# Side-chain preferences at a nanobody interface with a putative tail fiber assembly protein

The target was a putative tail fiber assembly protein from Enterobacterales, possibly a single domain of it. Its binding site combined a helical face with neighbouring loops, notably the C-terminal segment. All structures, and the direction of every change in binding, came from computation and were not checked by experiment.

Target sequence: MVRSQKCELMKTPFTSAQWQQQAGYEKQHLMGVAKEHIASLQYAVDLKMATDEEQAALAEWKKYCVLLNRVDCSAAPDIQWPELPS

Starting nanobody: QVQLVESGGGLVQAGGSLRLSCAASRRIAYLETTAWFRQAPGKEREFVAKIRHFMDFTTYGDSVKGRFTISRDNAEYLVYLQMDSLKPEDTAVYYCAAAGYPVYGNSEENYKYWGQGTQVTVSS

This is the structural model for those sequences.
Amino acid sequence: MVRSQKCELMKTPFTSAQWQQQAGYEKQHLMGVAKEHIASLQYAVDLKMATDEEQAALAEWKKYCVLLNRVDCSAAPDIQWPELPS
Amino acid sequence: QVQLVESGGGLVQAGGSLRLSCAASRRIAYLETTAWFRQAPGKEREFVAKIRHFMDFTTYGDSVKGRFTISRDNAEYLVYLQMDSLKPEDTAVYYCAAAGYPVYGNSEENYKYWGQGTQVTVSS
């Protein structure tokens, strides 16, 4: 699920370039979170040790990674972020 | 799912301080933004403060800037709102809210998860 943040942001002091830089740092951070989860879950699947919940979680994190990679930081602050898997 | 529980509310004299806590049922690392909102009787819900968890980037509403501080404690999976120099106008139910993504705006529509609220009463 993604959220639009368009209208509230007109009251902030950040320039467009500053918003884009912040979004870039946050995208890099979120990519790292996703990779960490994927790596540990992938081992369980590869070793045939994964529970049904772990297999489903792996799929959700891979989907999150695909969606996150498509986030366009040049649109900051008007970005629709995917939600971290639960 | 994420469940949020606020604590630390109560009665305090004007000029005093309180610290609110927000506890999540999941590690804070599964959330990317936490915020505080408040609602006084007869008024609409008002943005108070938010923290984006990556880099602990904070934003405050104009009416509380300089008096309130939002912070995180990763070891305890908690978000705090330190409220200093309290005024009777700060009397409200305070709500914790959170999202699993960065939130740049201050509107309550940005948040997926909400607590039930804790009452703060500031006497004159």

Residues were numbered sequentially along each chain, without an antibody scheme. Initially, the binder's CDR2 lay against the target helix around Glu26, while CDR3 reached from that helix to target Trp81, Glu83 and Leu84. All substitutions were made in the binder, and each mutant was compared with the reference, the best design up to that point.

## CDR3 beside the target's tryptophans

The substitution p.Tyr104Asp was predicted to be severely damaging. The tyrosine had rested against target Leu9, Trp19, Pro77 and Trp81 and formed a hydrogen bond with Glu26, whereas the mutant could not be placed reliably. Aspartate probably left this nonpolar surface unfilled and brought a negative charge close to the glutamate.

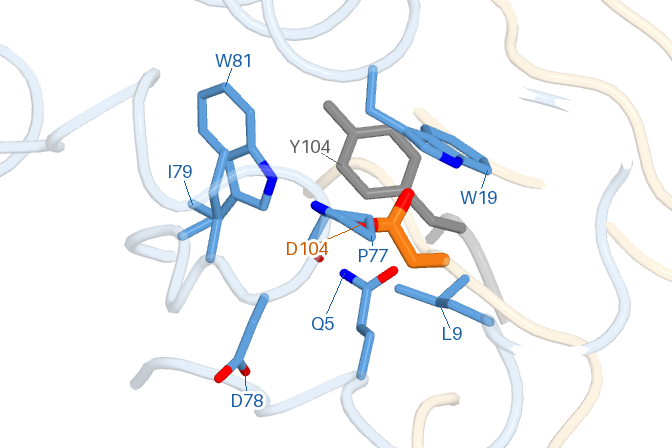
The p.Tyr104Asp mutant is overlaid on the reference pose, with the old side chain gray, the new one orange, and target residues including Trp19, Pro77 and Trp81 blue. Throughout, dashed lines are the polar contacts of just the one model drawn; the description keeps to bonds found in a majority of the models.

The p.Tyr101Met mutant was predicted to be advantageous and became the reference. Methionine kept the tyrosine's contact with target Trp81 but not with Glu83. That glutamate gained a hydrogen bond with the backbone of binder Gly100 and lost one with Tyr113, and binder Arg26 left target Ser86. A flexible side chain may have let CDR3 settle more easily than a rigid ring did.

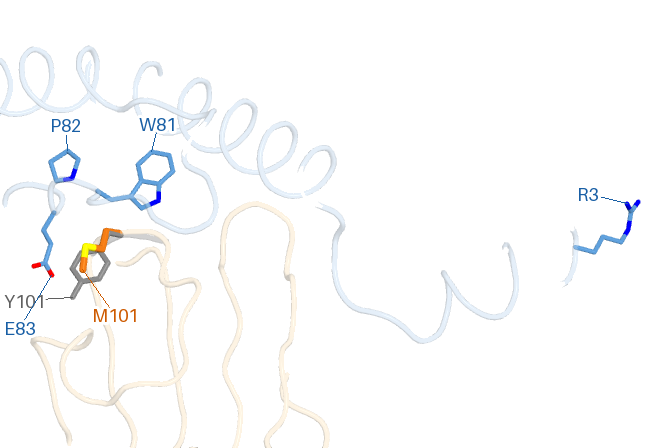
The p.Tyr101Met substitution is shown beside target Trp81, Pro82 and Glu83.

## CDR1 and CDR2 along the helix

For p.Ala29Gln/p.Glu32Asp, the predicted effect was strongly damaging. Binder Ala29 had only grazed target Leu84, while Glu32 had formed a hydrogen bond with target His29 and touched Leu30 and Leu84. No dependable complex emerged. The shorter aspartate may have buried its charge near the leucines, although a contribution from the glutamine could not be excluded.

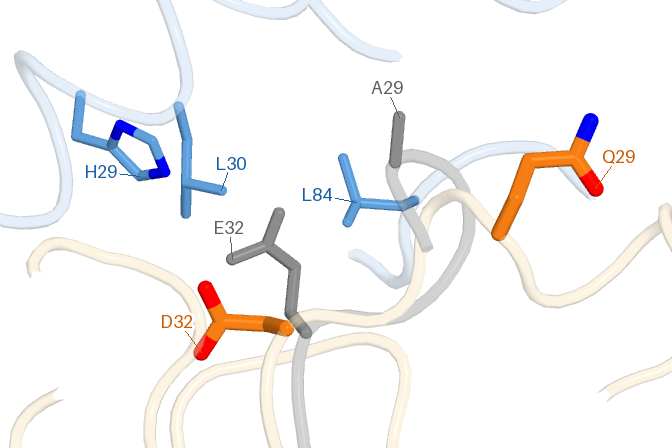
Target His29, Leu30 and Leu84 are drawn with p.Ala29Gln/p.Glu32Asp.

The pair p.Arg26Lys/p.Phe54Ser was predicted to be highly damaging. Binder Arg26 had no persistent contact in the reference, but Phe54 had covered target Tyr25, Glu26 and His29. The mutant lacked a trustworthy binding position, more plausibly because small, polar serine uncovered the helix than because of the conservative change to lysine.

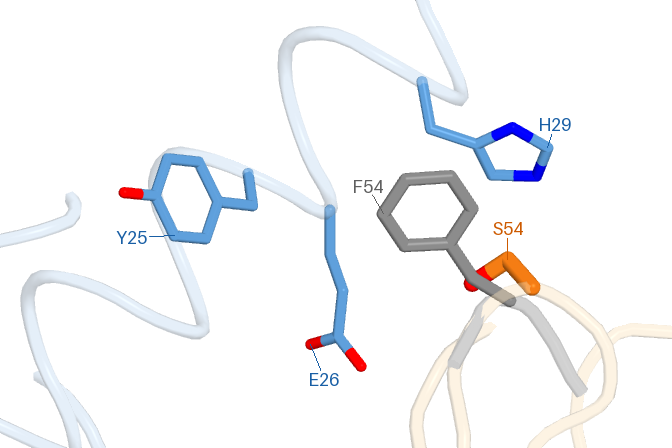
The p.Phe54Ser substitution is superimposed on the reference pose near target Tyr25, Glu26 and His29.

The p.Phe57Tyr substitution was predicted to be tolerated, with essentially no effect, and was not retained. Phenylalanine had leaned on target Phe14 in this reference; tyrosine merely brushed target Gln22, which gained a hydrogen bond with binder Arg52. The added hydroxyl appeared to offer no net benefit.

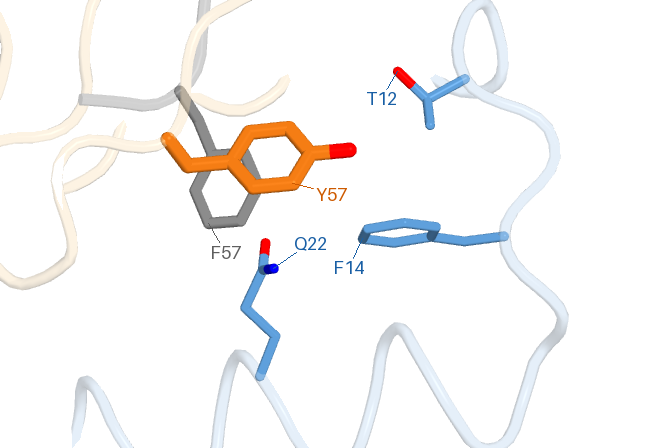
The p.Phe57Tyr substitution is shown with target Thr12, Phe14 and Gln22.

Introducing p.Glu32Pro/p.Phe54Leu was predicted to be advantageous, and both substitutions were carried forward. Proline still touched target Leu84 but gave up the glutamate's contacts with His29 and Leu30, while binder Leu54 covered the same helical residues as phenylalanine. Binder Tyr30 now reached target His29, Leu30 and Val33, although Gly100 lost its bond to target Glu83 and Tyr104 its packing against target Glu26. Removing a charge from beside the leucines may have helped, but neither substitution was isolated.

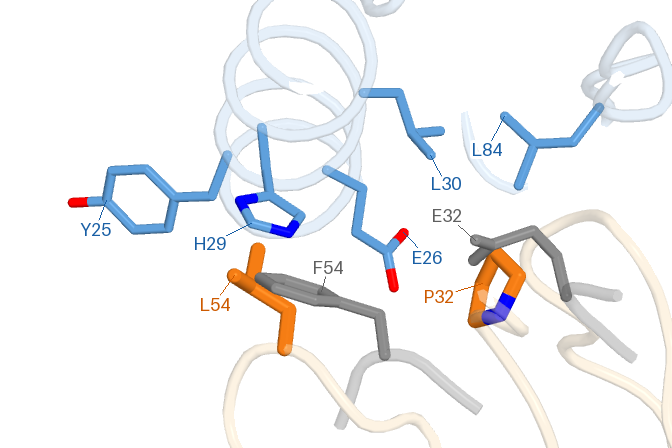
Target Tyr25, Glu26, His29, Leu30 and Leu84 are shown around p.Glu32Pro/p.Phe54Leu.

## Across the helix and the C-terminal segment

The combination p.Tyr30Lys/p.Pro32Leu/p.Met55Tyr/p.Gly100Arg was predicted to be strongly advantageous and became the reference. The binder shifted on the target. Its Lys30 kept only target Leu84 of the tyrosine's partners, while its Leu32 bridged target Leu30 and Leu84. Binder Tyr55 extended the methionine's contact with target Tyr25 to Glu26 and His29. Binder Arg100 preserved the glycine's main-chain bond to target Leu84, lay against that residue, and added hydrogen bonds to the backbone of Leu84 and Pro85.

Elsewhere, binder Arg52 and Phe57 settled against target Glu26, Phe57 left target Phe14, Leu54 exchanged target Tyr25 for Leu30, and Tyr104 lost a hydrogen bond to target Trp81. Fuller coverage of the helix and recognition of the C-terminal backbone were plausible sources of the gain, which could not be assigned to any one substitution.

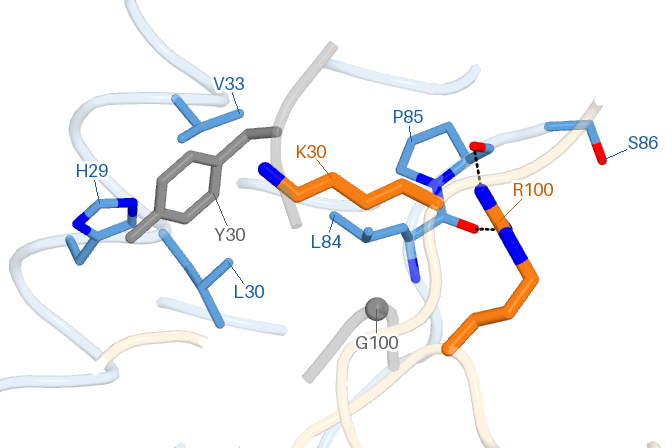
The p.Tyr30Lys/p.Gly100Arg substitutions are shown with target His29, Leu30, Val33, Leu84, Pro85 and Ser86.

The mutant p.Arg52Val/p.Tyr55Asp/p.Asp56Trp/p.Pro102Asn was predicted to be severely damaging. In the reference, binder Arg52 had formed a salt bridge with target Glu26 and a hydrogen bond with Gln22. Binder Tyr55 had covered the helix, Pro102 had nestled among target Glu26, Leu30 and Trp81, and binder Asp56 had lacked a stable partner. With no credible complex modelled, the individual losses could not be weighed.

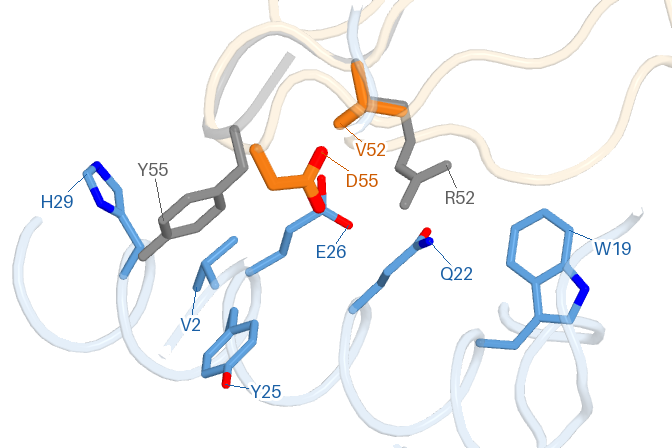
The p.Arg52Val/p.Tyr55Asp substitutions are overlaid on the reference pose beside target Gln22, Tyr25, Glu26 and His29.

On its own, p.Tyr55Asp was predicted to be strongly damaging. Removing the ring from target Tyr25, Glu26 and His29 was enough to leave the binding position uncertain. Aspartate probably both sacrificed packing and repelled target Glu26.

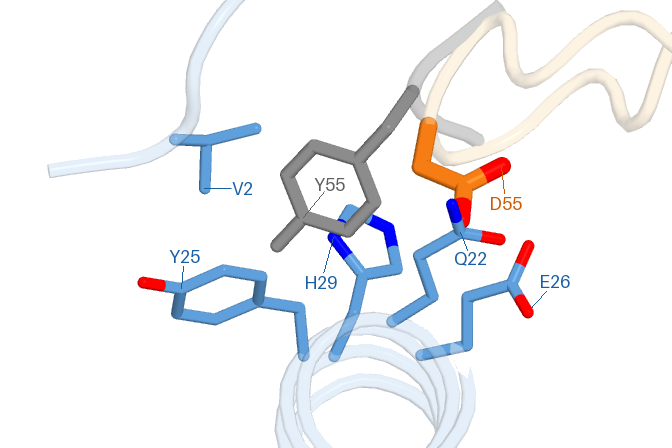
The p.Tyr55Asp mutant is laid onto the reference pose near target Tyr25, Glu26 and His29.

A damaging effect was predicted for p.Leu32Arg. Arginine kept the contact with target Leu84 but lost Leu30, and a new hydrogen bond from binder Lys30 to the backbone of target Ser86 did not compensate. The space between the target leucines seemed to suit a nonpolar side chain better than a charged one.

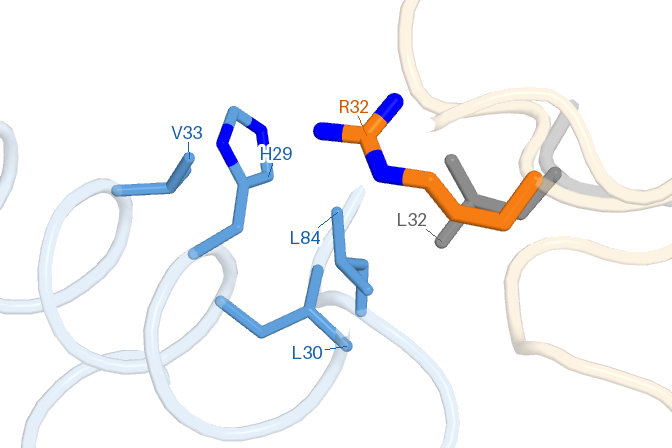
Target His29, Leu30, Val33 and Leu84 are drawn around p.Leu32Arg.

The p.Met101Arg mutant was predicted to be tolerated but neutral, so methionine stayed. Both side chains lay against target Trp81 and Glu83 in this pose. Arginine added a hydrogen bond to target Gln80, while binder Tyr104 lost its bond to the backbone of target Ala23. A long, flexible chain apparently served here with or without a positive charge.

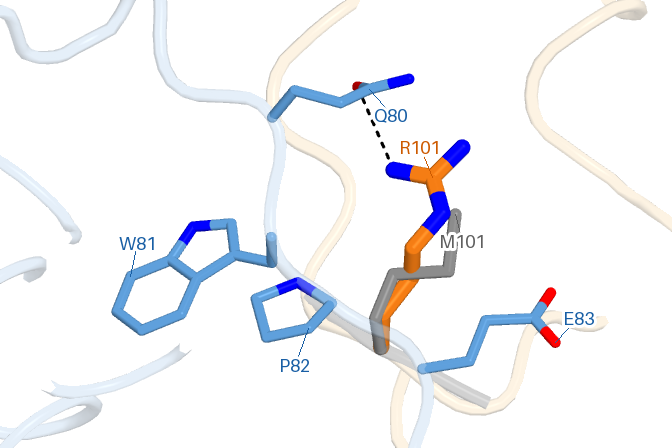
The p.Met101Arg substitution is shown alongside target Gln80, Trp81, Pro82 and Glu83.

## The surface around target Glu26

Together, p.Leu54Phe/p.Phe57Glu were predicted to be highly damaging. Whereas leucine had touched target Glu26, His29 and Leu30, phenylalanine reached only His29, which binder Tyr55 no longer contacted. Binder Glu57 kept target Gln22 but lost Glu26. Charge repulsion may have contributed, as may a poor fit of the restored ring beside Tyr55.

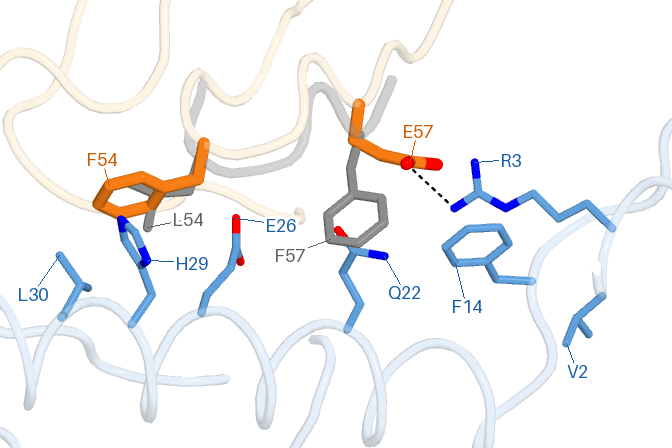
The p.Leu54Phe/p.Phe57Glu substitutions appear with target Phe14, Gln22, Glu26, His29 and Leu30.

For p.Leu32Met/p.Leu54Thr/p.Met101Tyr/p.Pro102Val, the prediction was severely damaging. The replaced residues had collectively covered target Glu26, His29, Leu30, Trp81, Glu83 and Leu84, and the mutant found no convincing placement. Binder positions 32, 54 and 102 had all touched target Leu30, so disturbed packing there was a possible cause, though no single substitution could be blamed.

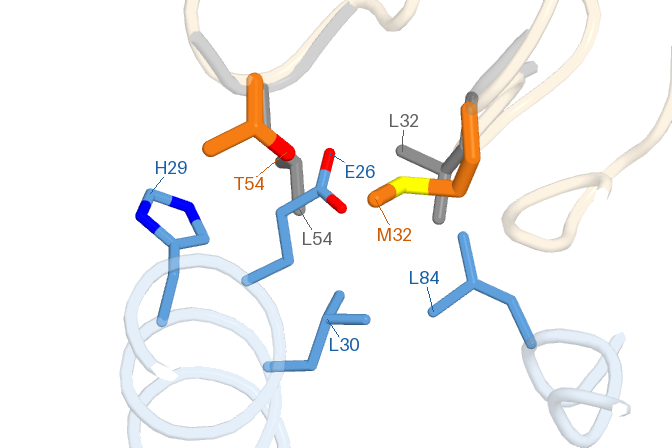
The p.Leu32Met/p.Leu54Thr substitutions are superimposed on the reference pose with target Glu26, His29, Leu30 and Leu84.

The p.Leu32Phe/p.Tyr104Gln mutant was predicted to be strongly damaging. Binder Phe32 kept target Leu30 but traded Leu84 for Glu26. Binder Gln104 retained only target Pro77, losing the tyrosine's packing with Trp19, Ala23 and Trp81 and its hydrogen bonds to Glu26 and the Ala23 backbone. CDR2 also lost helical contacts, although binder Arg100 gained a salt bridge with target Glu83. The result was consistent with a need for the ring at position 104, without excluding harm from Phe32.

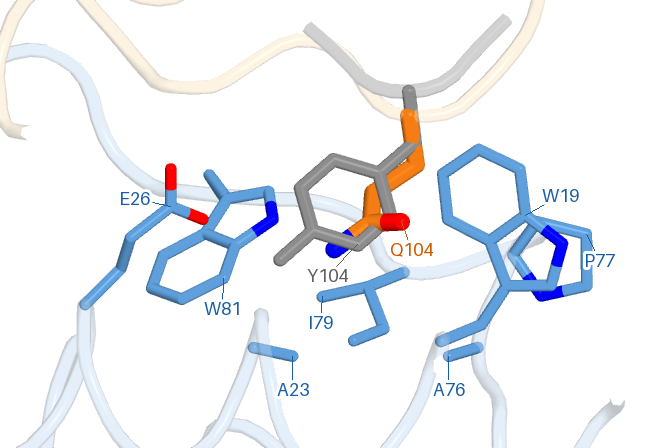
The p.Tyr104Gln substitution is shown among target Trp19, Ala23, Glu26, Pro77 and Trp81.

A severely damaging effect was predicted for p.Leu54His. Histidine touched target His29 and formed a hydrogen bond with it, but abandoned Glu26 and Leu30. Binder Arg52 and Tyr55 also lost packing against the helix. The new polar bond was apparently a poor exchange for the close fit of leucine and its neighbours.

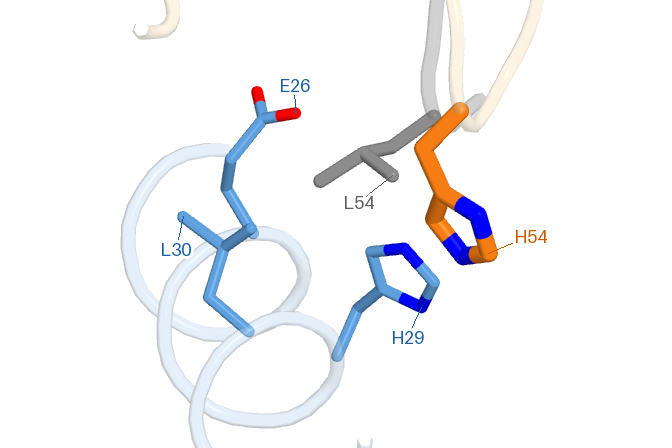
Target Glu26, His29 and Leu30 are drawn beside p.Leu54His.

The p.Arg52His substitution was predicted to be damaging. Histidine still lay against target Glu26 and formed a hydrogen bond with it, but the salt bridge and the arginine's bond to Gln22 disappeared. New contacts between binder Tyr104 and target Gln22 did not make up the difference, suggesting that arginine's charge and reach mattered.

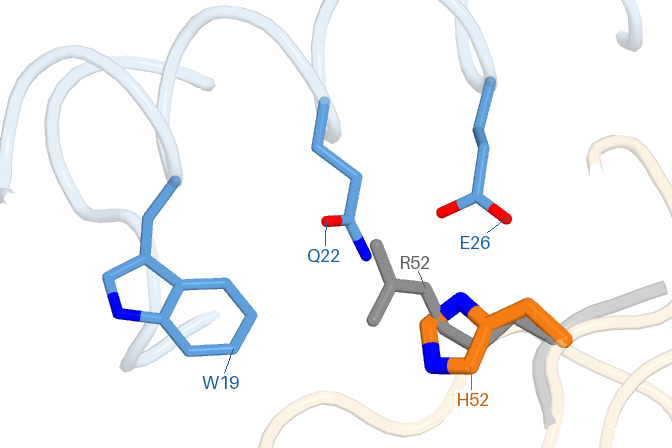
The p.Arg52His substitution is shown with target Trp19, Gln22 and Glu26.

## The interface as a whole

The best design carried p.Tyr30Lys/p.Glu32Leu/p.Phe54Leu/p.Met55Tyr/p.Gly100Arg/p.Tyr101Met relative to the start. This set was predicted to be strongly advantageous, and its interface was modelled with confidence.

Final nanobody: QVQLVESGGGLVQAGGSLRLSCAASRRIAKLLTTAWFRQAPGKEREFVAKIRHLYDFTTYGDSVKGRFTISRDNAEYLVYLQMDSLKPEDTAVYYCAAARMPVYGNSEENYKYWGQGTQVTVSS

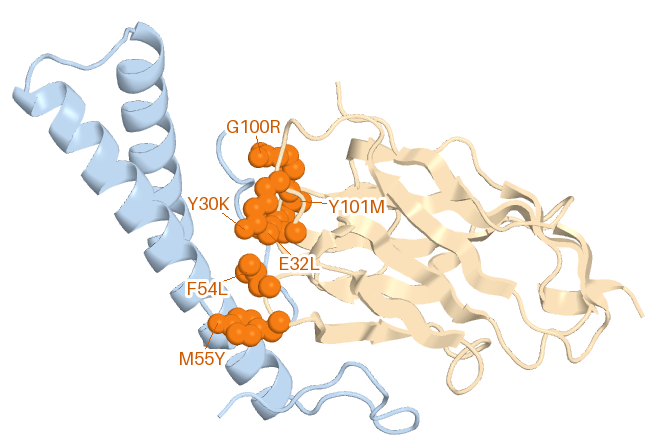
The whole final complex is shown with the target pale blue, the binder pale orange, and side chains that differ from the start as orange spheres.

The predictions favored a binder that surrounded target Glu26 while covering the nonpolar surface on either side. Single substitutions gave the clearest support to binder Tyr104 between the target tryptophans, Arg52 as the charged partner of Glu26, aliphatic Leu54 and aromatic Tyr55 on the helix, and nonpolar Leu32 between target Leu30 and Leu84. At binder position 101, flexible methionine was preferred to tyrosine and arginine did about as well as methionine, while position 57 accepted phenylalanine or tyrosine. Binder Arg100 along the C-terminal backbone and Pro102 against target Leu30 and Trp81 also belonged to the favored interface, although they were changed only in combinations.

The predictions argued against aspartate at binder positions 55 and 104, histidine at 52 and 54, and arginine at 32. With less certainty, they disfavored acidic residues at 32 and 57 and small polar residues at 54. Overall, they favored keeping close packing and the salt bridge to target Glu26 over trading either for a new hydrogen bond.